Student: A histidine sits amid the largely hydrophobic, helical site on our target, a DUF722 domain-containing protein from Leuconostoc.

The target sequence is: MADRTDKMLRDYFSGRLKLMAEVEPRYKQDMADIKFCLSVIKPEHSEVIKRYYSDKFITWEEVVSEAGKSHSSLRTWRNDFKTLLNVMTQHGDEFIRLRHEALQA

The starting design, a 70-residue minibinder, is: MTKEEKKQKKLRLLRRMKEALQMIRADLFKIFTKISGGPDNLSDKFQNKLNELDAQIAEIQAEIDEVLAQ

This is the structural model for those sequences.
């Protein structure tokens, strides 16, 4: 459970990421990326994501049981969402760094 | 460092930036396509994000062209 994307989503839904963004501006981009990713998937998928990451004590198996869909479908929804978010956040940091180097040259 | 050396260093950095954006675009296109069920089904939000990346890539190419024209 404790990969970078999972931690980021937990921080987002707990409100901690918003507080972090008030102190460290780089987290504002993470907030924006999460909002974008939630806005572009189907509402049914986003509700499952919100359900799981809003309650740190709920298990994935409990979320699957509540949803009434096949386990494989829900696993795909979550994995695709995490992949989307990872792509959105991972490459942005390298691009920002390269832009700063180019402006300084 | 000479003017020519500074020019070549700037070109290398701009080309790396272009390549990074192209890789991001390719990765996003793959996951957008998977989520949408095919490349013909991309939502307007997905397409707008790809268009933003295409515009950024074009801006960097214009910078490369300007440097090459010097």
């Amino acid at each position: 459970m404790a990969d970078r994307t999972d931690k980021m989503l937990r921080d987002y839904f707990s409100g901690r990421l918003k507080l972090m963004a008030e102190v460290e501006p780089r987290y504002k981009q993470d907030m924006a990326d999460i909002k974008f990713c939630l806005s572009v998937i189907k509402p049914e998928h986003s509700e499952v994501i919100k359900r799981y990451y809003s309650d740190k004590f709920i298990t994935w198996e409990e979320v699957v049981s509540e949803a009434g869909k096949s386990h494989s479908s829900l696993r795909t929804w979550r994995n695709d969402f995490k992949t989307l978010l990872n792509v959105m956040t991972q490459h942005g940091d390298e691009f920002i760094r390269l832009r700063h180097e180019a402006l300084q040259a | 460092m000479t003017k020519e050396e500074k020019k070549q260093k700037k070109l290398r950095l701009l080309r790396r930036m272009k390549e990074a954006l192209q890789m991001i675009r390719a990765d996003l296109f793959k996951i957008f396509t998977k989520i949408s069920g095919g490349p013909d089904n991309l939502s307007d939000k997905f397409q707008n994000k790809l268009n933003e990346l295409d515009a950024q890539i074009a801006e960097i190419q214009a910078e490369i062209d300007e440097v090459l024209a010097q």

How does the binder meet that histidine?

Tutor: Its first helix crosses the target's His91 on a path from Ala102 to Asp80, while its second reaches the target's Val40 and Arg99. None of these binders has been made or assayed, so every structure and outcome is a prediction.

Student: The binder's Leu28 rests on the target's Val87 and Met88, its Ile31 on Asp80, Thr83 and Leu84, and its Lys45 on Val40. Would p.Leu28Ile + p.Ile31Arg + p.Lys45Ile be a gain or a loss for binding?

Tutor: A large predicted loss, with no reliable placement of the binder. Arginine may suit the packed position 31 poorly, but the mutations' effects cannot be separated here.

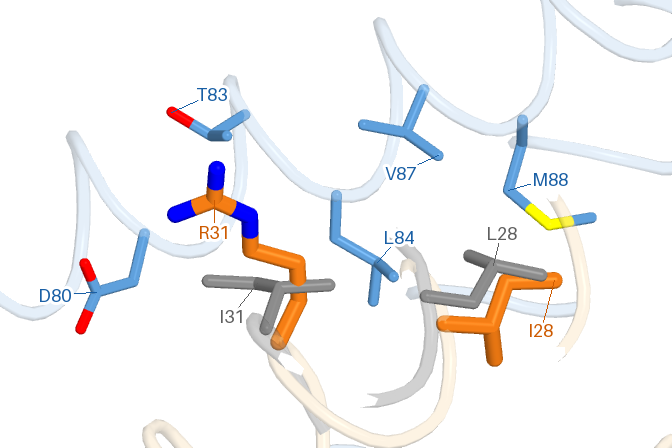
Binder p.Ile31Arg and p.Leu28Ile near target Asp80, Leu84 and Met88, with old side chains gray, new ones orange and target residues blue. Dashes in these pictures mark polar contacts in a single prediction; some don't hold up in repeat predictions, and the text doesn't count them.

Student: Binder Leu13 touches target Glu101 and Ala102, while binder Ile35 and Lys49 touch target Leu84 and Met88, respectively. How does p.Leu13Val + p.Ile35Asn + p.Lys49Asp compare with the start?

Tutor: It probably underperforms by a wide margin, and its position on the target is uncertain. Each replacement offers less hydrocarbon for packing, which may be the cause.

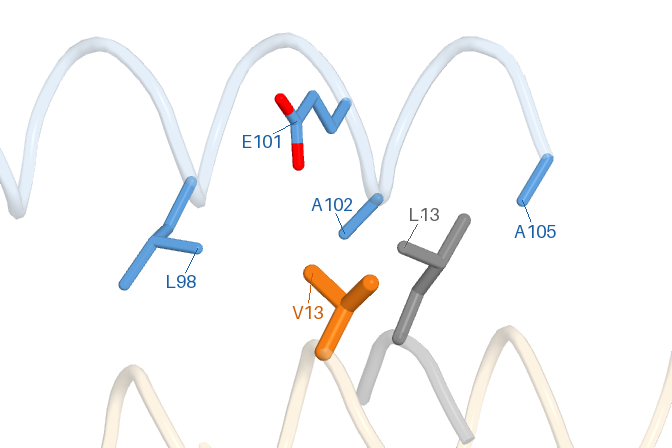
Binder p.Leu13Val near target Leu98, Glu101 and Ala102.

Student: Binder Ile60 lies against target Phe95. Would switching to p.Ile60Val improve our hit?

Tutor: No, it is predicted to be a lateral change, so isoleucine stays. Valine only grazes target Phe95 and Arg99, but binder Leu53 now touches target His91 and binder Gln56 hydrogen-bonds to it, perhaps compensating.

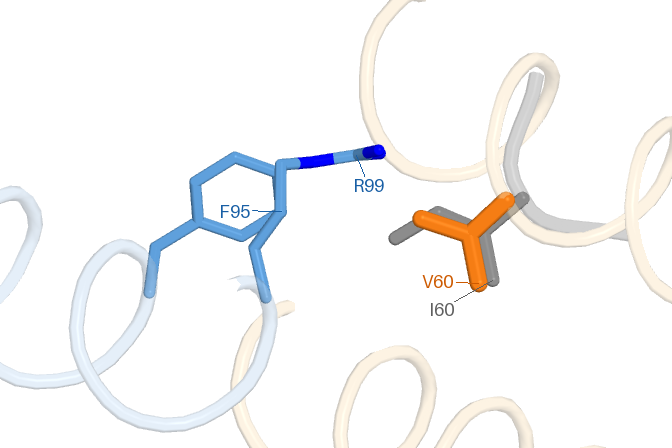
Binder p.Ile60Val near target Phe95 and Arg99.

Student: Is binding lost with p.Ile31Tyr, which replaces the side chain against target Asp80, Thr83 and Leu84?

Tutor: Yes, predicted binding declines, and no dependable complex emerges. The aromatic ring may be too bulky for that space.

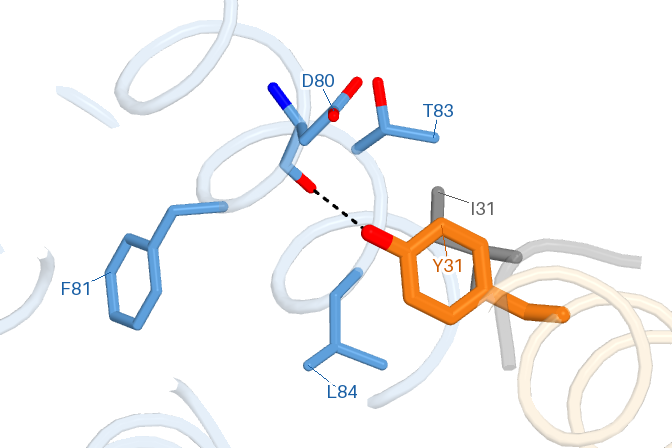
Binder p.Ile31Tyr near target Asp80, Thr83 and Leu84.

Student: At that same patch, will the target be bound less tightly after p.Ile31Met?

Tutor: Yes, less tightly in the prediction, again without a clear arrangement. Methionine is also hydrophobic, so isoleucine's compact, branched shape probably matters.

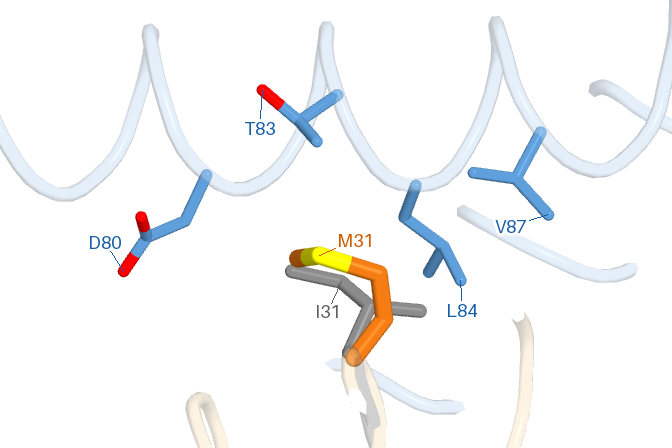
Binder p.Ile31Met near target Asp80, Thr83 and Leu84.

Student: The binder's Leu21 meets the target's Phe95, its Ile24 meets His91, and its Phe32 meets Phe36 and Leu84. Briefly: p.Leu21Arg + p.Ile24Val + p.Phe32Arg and binding?

Tutor: This is expected to impair it, and the new contacts cannot be trusted. Putting charged arginines against hydrophobic surfaces is a plausible cause, though neither is examined alone.

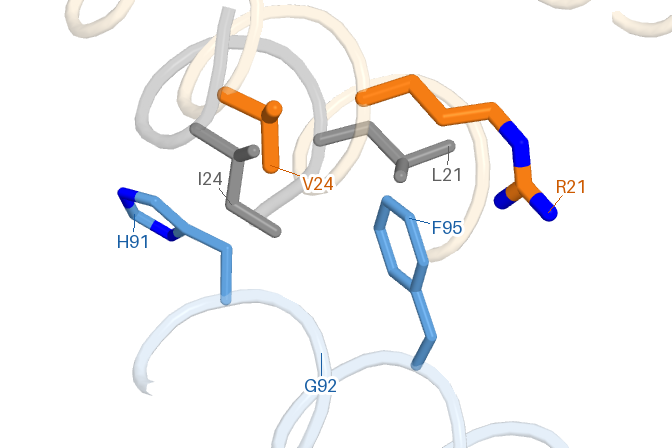
Binder p.Ile24Val and p.Leu21Arg near target His91 and Phe95.

Student: Binder Phe32 and Ile35 share target Leu84, and binder Phe46 covers target Val40. Is p.Phe32Ile + p.Ile35Phe + p.Phe46Lys a gain or a loss?

Tutor: A large computed loss, leaving no convincing docked structure. Rearranging bulk around target Leu84 may spoil the fit, and the added charge could contribute.

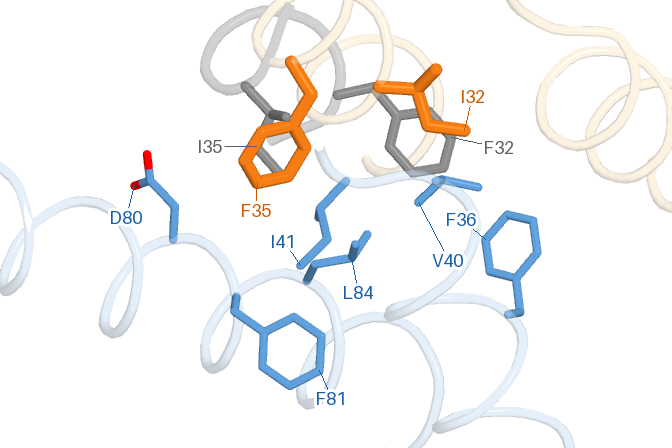
Binder p.Ile35Phe and p.Phe32Ile near target Phe36, Val40 and Leu84.

Student: Binder Glu63 forms a salt bridge with target Arg99. Evaluate p.Glu63Gln against the best design so far.

Tutor: It probably matches that design, which remains the starting one. Glutamine makes no lasting target contact, suggesting that the bridge adds little, as is common for ion pairs exposed to water.

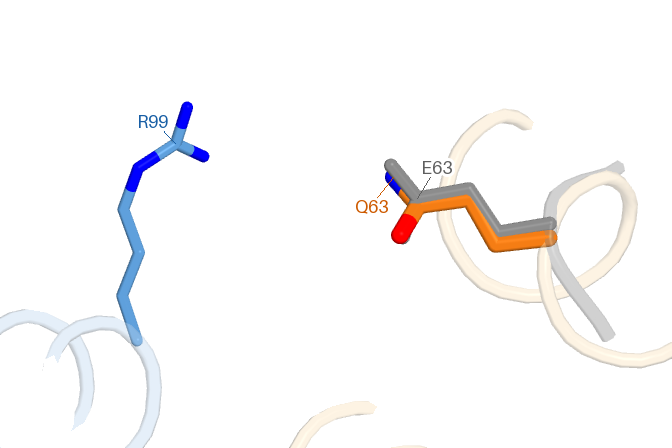
Binder p.Glu63Gln near target Arg99.

Student: Binder Ile24 leans on target His91. Would adopting p.Ile24Lys improve our hit?

Tutor: Yes, a predicted improvement, and it is carried forward. Lys24 lies against target Met88 and hydrogen-bonds to its backbone. Lysine probably suits this spot because its hydrocarbon stem can pack while its amine reaches a carbonyl. Binder Ile31 and Phe32 also pick up target Val87 and Met88, respectively, while binder Ile31 and Lys34 lose packing against target Asp80, and binder Ile35 against target Leu84.

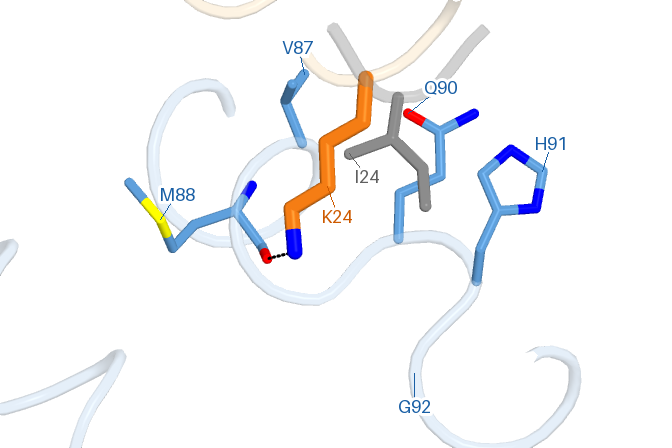
Binder p.Ile24Lys near target Met88 and His91.

Student: In this design, binder Phe46 touches target Phe36 and Val40. Is binding lost with p.Phe46Gln?

Tutor: No, the prediction is a gain, and this mutant becomes the best design so far. Gln46 keeps only target Val40, and the recent packing shifts at binder positions 31, 32, 34 and 35 reverse. A slimmer, flexible side chain may let the helices settle better than the ring does.

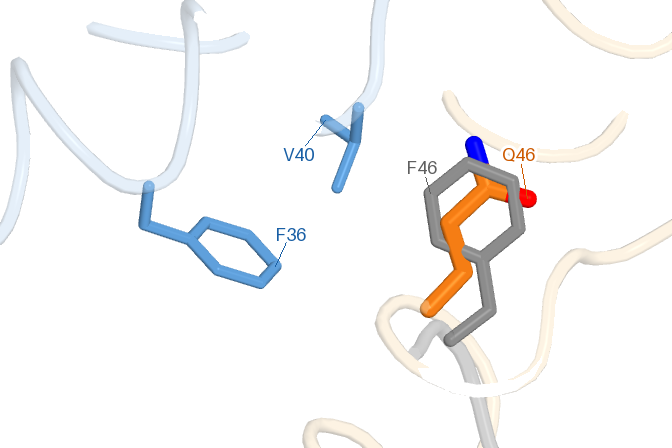
Binder p.Phe46Gln near target Phe36 and Val40.

Student: Binder Ala20 and Ile60 now just brush target His91 and Arg99, respectively, and binder Asp27 touches target Val87. Will the target be held less tightly after p.Ala20Ile + p.Asp27Gly + p.Ile60Leu?

Tutor: No, more tightly as modelled, and all three are kept. Ile20 nestles against target His91, Glu94 and Phe95, Gly27 hardly reaches target Val87, and Leu60 has no stable partner. Binder Ile35 and Lys49 lose their packing with target Leu84 and Met88. Filling the space beside alanine is an attractive explanation, but the credit belongs to the combination.

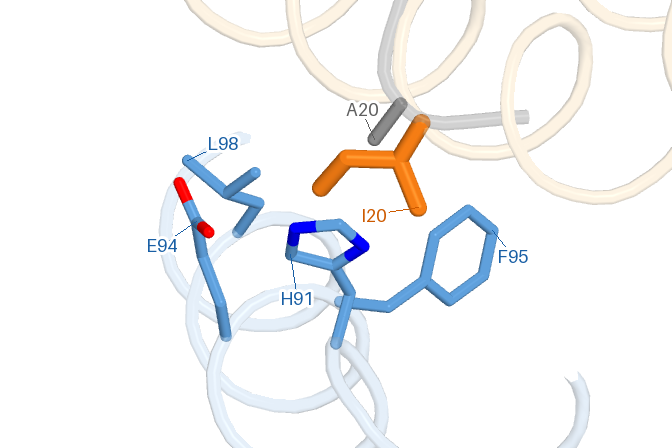
Binder p.Ala20Ile near target His91, Glu94 and Phe95.

Student: Binder Arg16 now forms a salt bridge with target Glu94 and lies along Leu98. In short, what does p.Arg16His do to binding?

Tutor: No clear effect is predicted, so arginine stays. Histidine still touches target Leu98 and hydrogen-bonds to Glu94, which apparently stands in for the bridge.

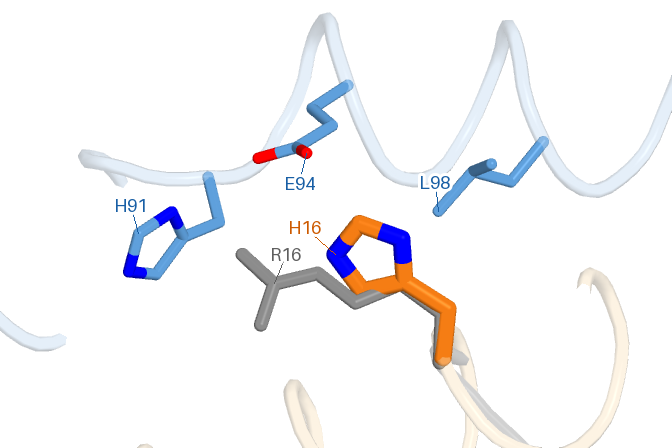
Binder p.Arg16His near target Glu94 and Leu98.

Student: The binder's Gly27 skims the target's Val87, its Ile35 skims Val40, Ile41, Asp80 and Leu84, and its Gln46 rests on Val40. Would p.Gly27Met + p.Ile35Tyr + p.Gln46Ile be a gain or a loss?

Tutor: A predicted loss. Met27 and Ile46 meet target Val87 and Val40, respectively, while Tyr35 makes only glancing contacts. Binder Phe32 and Lys49 gain target Val40 and Met88, but binder Ile31 loses its packing with target Asp80 and Thr83, as binder Lys34 does with Asp80. The added bulk may lift this end of the first helix.

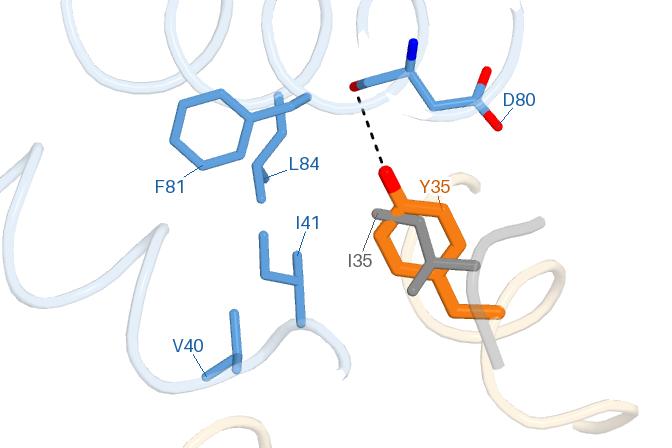
Binder p.Ile35Tyr near target Ile41, Asp80, Phe81 and Leu84.

Student: Binder Leu13 contacts target Glu101 and Ala102. How does p.Leu13Ile compare with the best design so far?

Tutor: It probably performs about equally and is not retained. Isoleucine keeps those partners and adds target Leu98, so either isomer seems to cover this patch adequately.

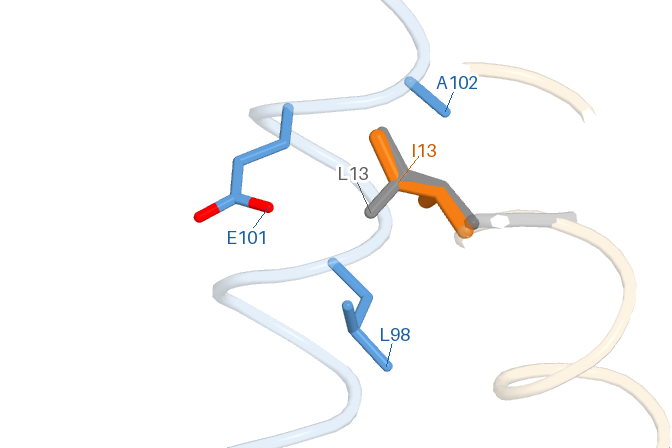
Binder p.Leu13Ile near target Leu98, Glu101 and Ala102.

Student: The binder's Arg16 pairs with the target's Glu94, its Met23 touches His91, and its Lys49 now touches Phe36. Would moving to p.Arg16Glu + p.Met23Arg + p.Lys49Asp improve our hit?

Tutor: No, it is a computed setback. Glu16 still reaches target Leu98 but loses the salt bridge, Arg23 finds no consistent partner, and Asp49 keeps target Phe36. Binder Ile20 also comes off target Phe95. Repulsion between binder Glu16 and target Glu94 may be part of the cost.

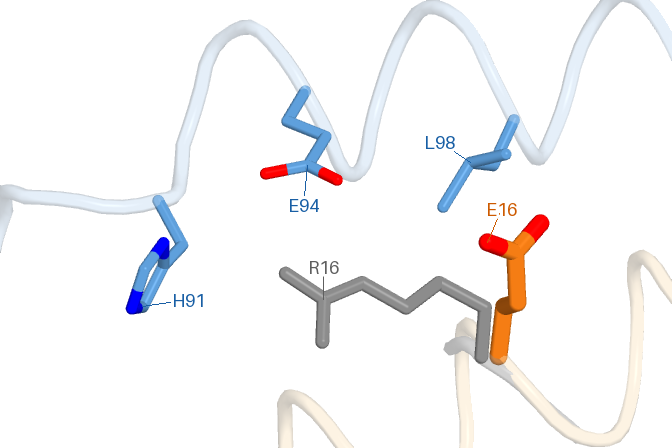
Binder p.Arg16Glu near target Glu94 and Leu98.

Student: Binder Gln46 sits on target Val40. Is binding lost with p.Gln46Met?

Tutor: No, it is expected to be preserved, and glutamine stays. Methionine touches the same valine, suggesting that a flexible, unbranched stem matters more here than the amide.

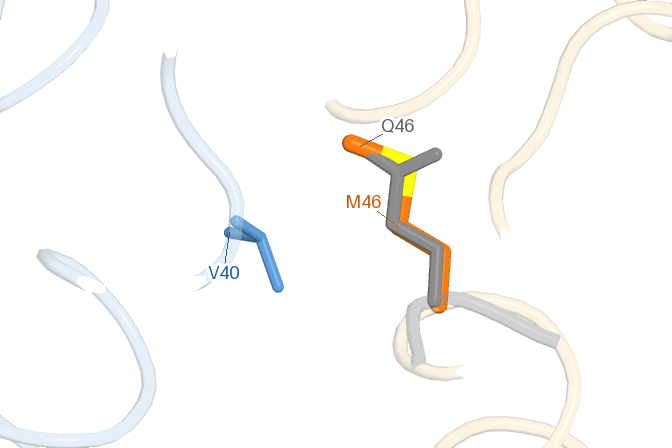
Binder p.Gln46Met near target Val40.

Student: Binder Lys34 lies against target Asp80 and forms a salt bridge with it. Will binding be looser after p.Lys34Arg?

Tutor: No, about equally tight in the model, so lysine remains. Arginine keeps both the packing and the bridge, and either positive side chain appears to serve.

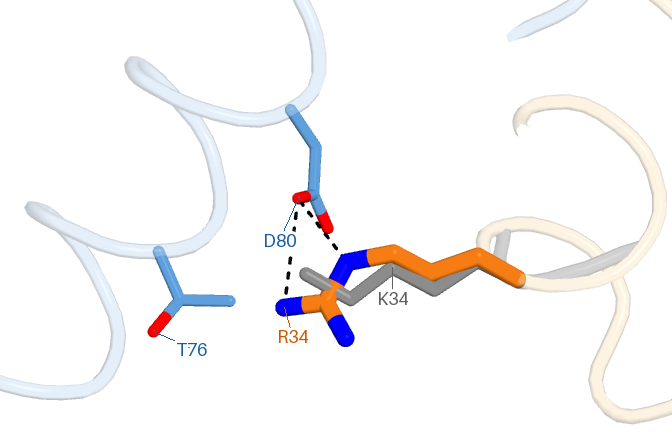
Binder p.Lys34Arg near target Thr76 and Asp80.

Student: Binder Met23 touches target His91. Briefly: p.Met23Phe and binding?

Tutor: Essentially no predicted effect, and it is not adopted. Phe23 makes no persistent target contact, while binder Glu63 regains its bridge to target Arg99. The methionine contact may simply be worth little.

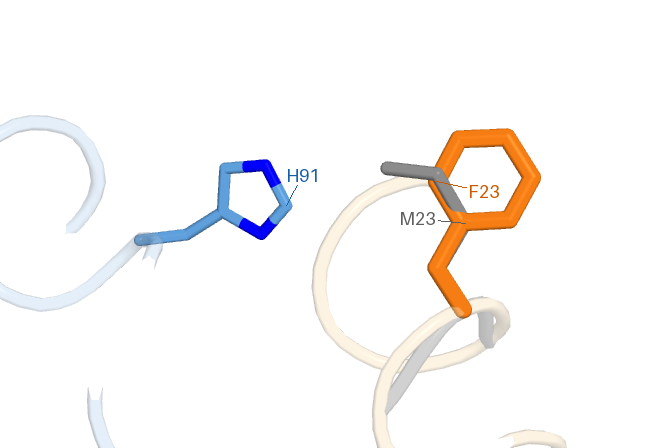
Binder p.Met23Phe near target His91.

Student: The binder's Met17 contacts the target's Phe95, Leu98 and Arg99, its Leu21 also meets Phe95, and its Lys34 pairs with Asp80. Is p.Met17Phe + p.Leu21Arg + p.Lys34Thr a gain or a loss?

Tutor: A large predicted loss. Phe17 keeps target Phe95 and Leu98 but not Arg99, Arg21 has no firm contact, and Thr34 scarcely reaches target Asp80. Binder Ile35 regains target Leu84, but binder Lys10, Leu13 and Ile20 lose target Ala105, Glu101 and Phe95, respectively. Disturbing the cluster around target Phe95 while removing a salt bridge could explain the drop.

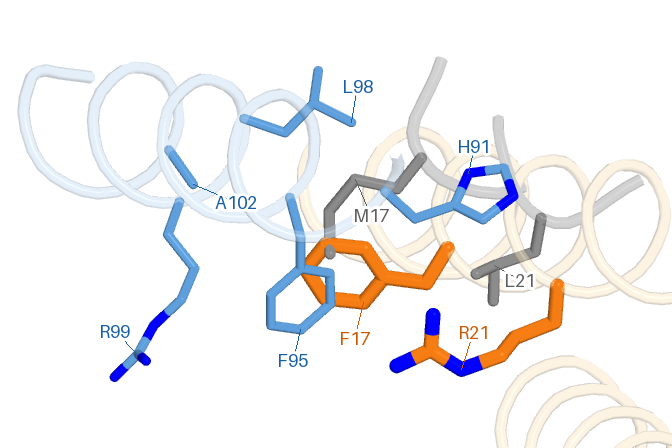
Binder p.Met17Phe and p.Leu21Arg near target Phe95, Leu98 and Arg99.

Student: Which design ranks highest overall?

Tutor: The one carrying p.Ala20Ile + p.Ile24Lys + p.Asp27Gly + p.Phe46Gln + p.Ile60Leu. It is predicted to bind far better than the start, with a confidently modelled interface.

Its sequence is: MTKEEKKQKKLRLLRRMKEILQMKRAGLFKIFTKISGGPDNLSDKQQNKLNELDAQIAELQAEIDEVLAQ

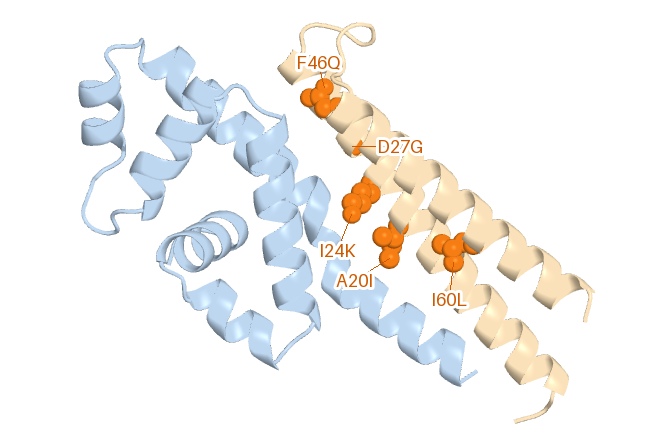
The whole final complex, with the target pale blue, the binder pale orange and side chains that differ from the start as orange spheres.

Student: What does this target want from a binder?

Tutor: The predictions favor a hydrophobic stripe along the first helix. Binder Met17, Ile20 and Leu21 surround target Phe95, with leucine or isoleucine at position 13 covering target Glu101 and Ala102. Binder Leu28 meets target Val87 and Met88, binder Phe32 meets target Phe36 and Leu84, and position 31 prefers compact isoleucine. The support for binder Ile20 comes only in company with Gly27 and Leu60.

Around that stripe, they favor lysine at binder position 24 to reach the backbone of target Met88, and flexible glutamine or methionine at 46 against target Val40. Arginine or histidine at 16 suits target Glu94, and lysine or arginine at 34 suits target Asp80. Binder positions 23, 60 and 63 look more tolerant.

The predictions argue against tyrosine or methionine at binder position 31. With less certainty, since these mutations come in groups, they also discourage arginine within the hydrophobic stripe, an aromatic ring at 35 and a negative charge facing target Glu94.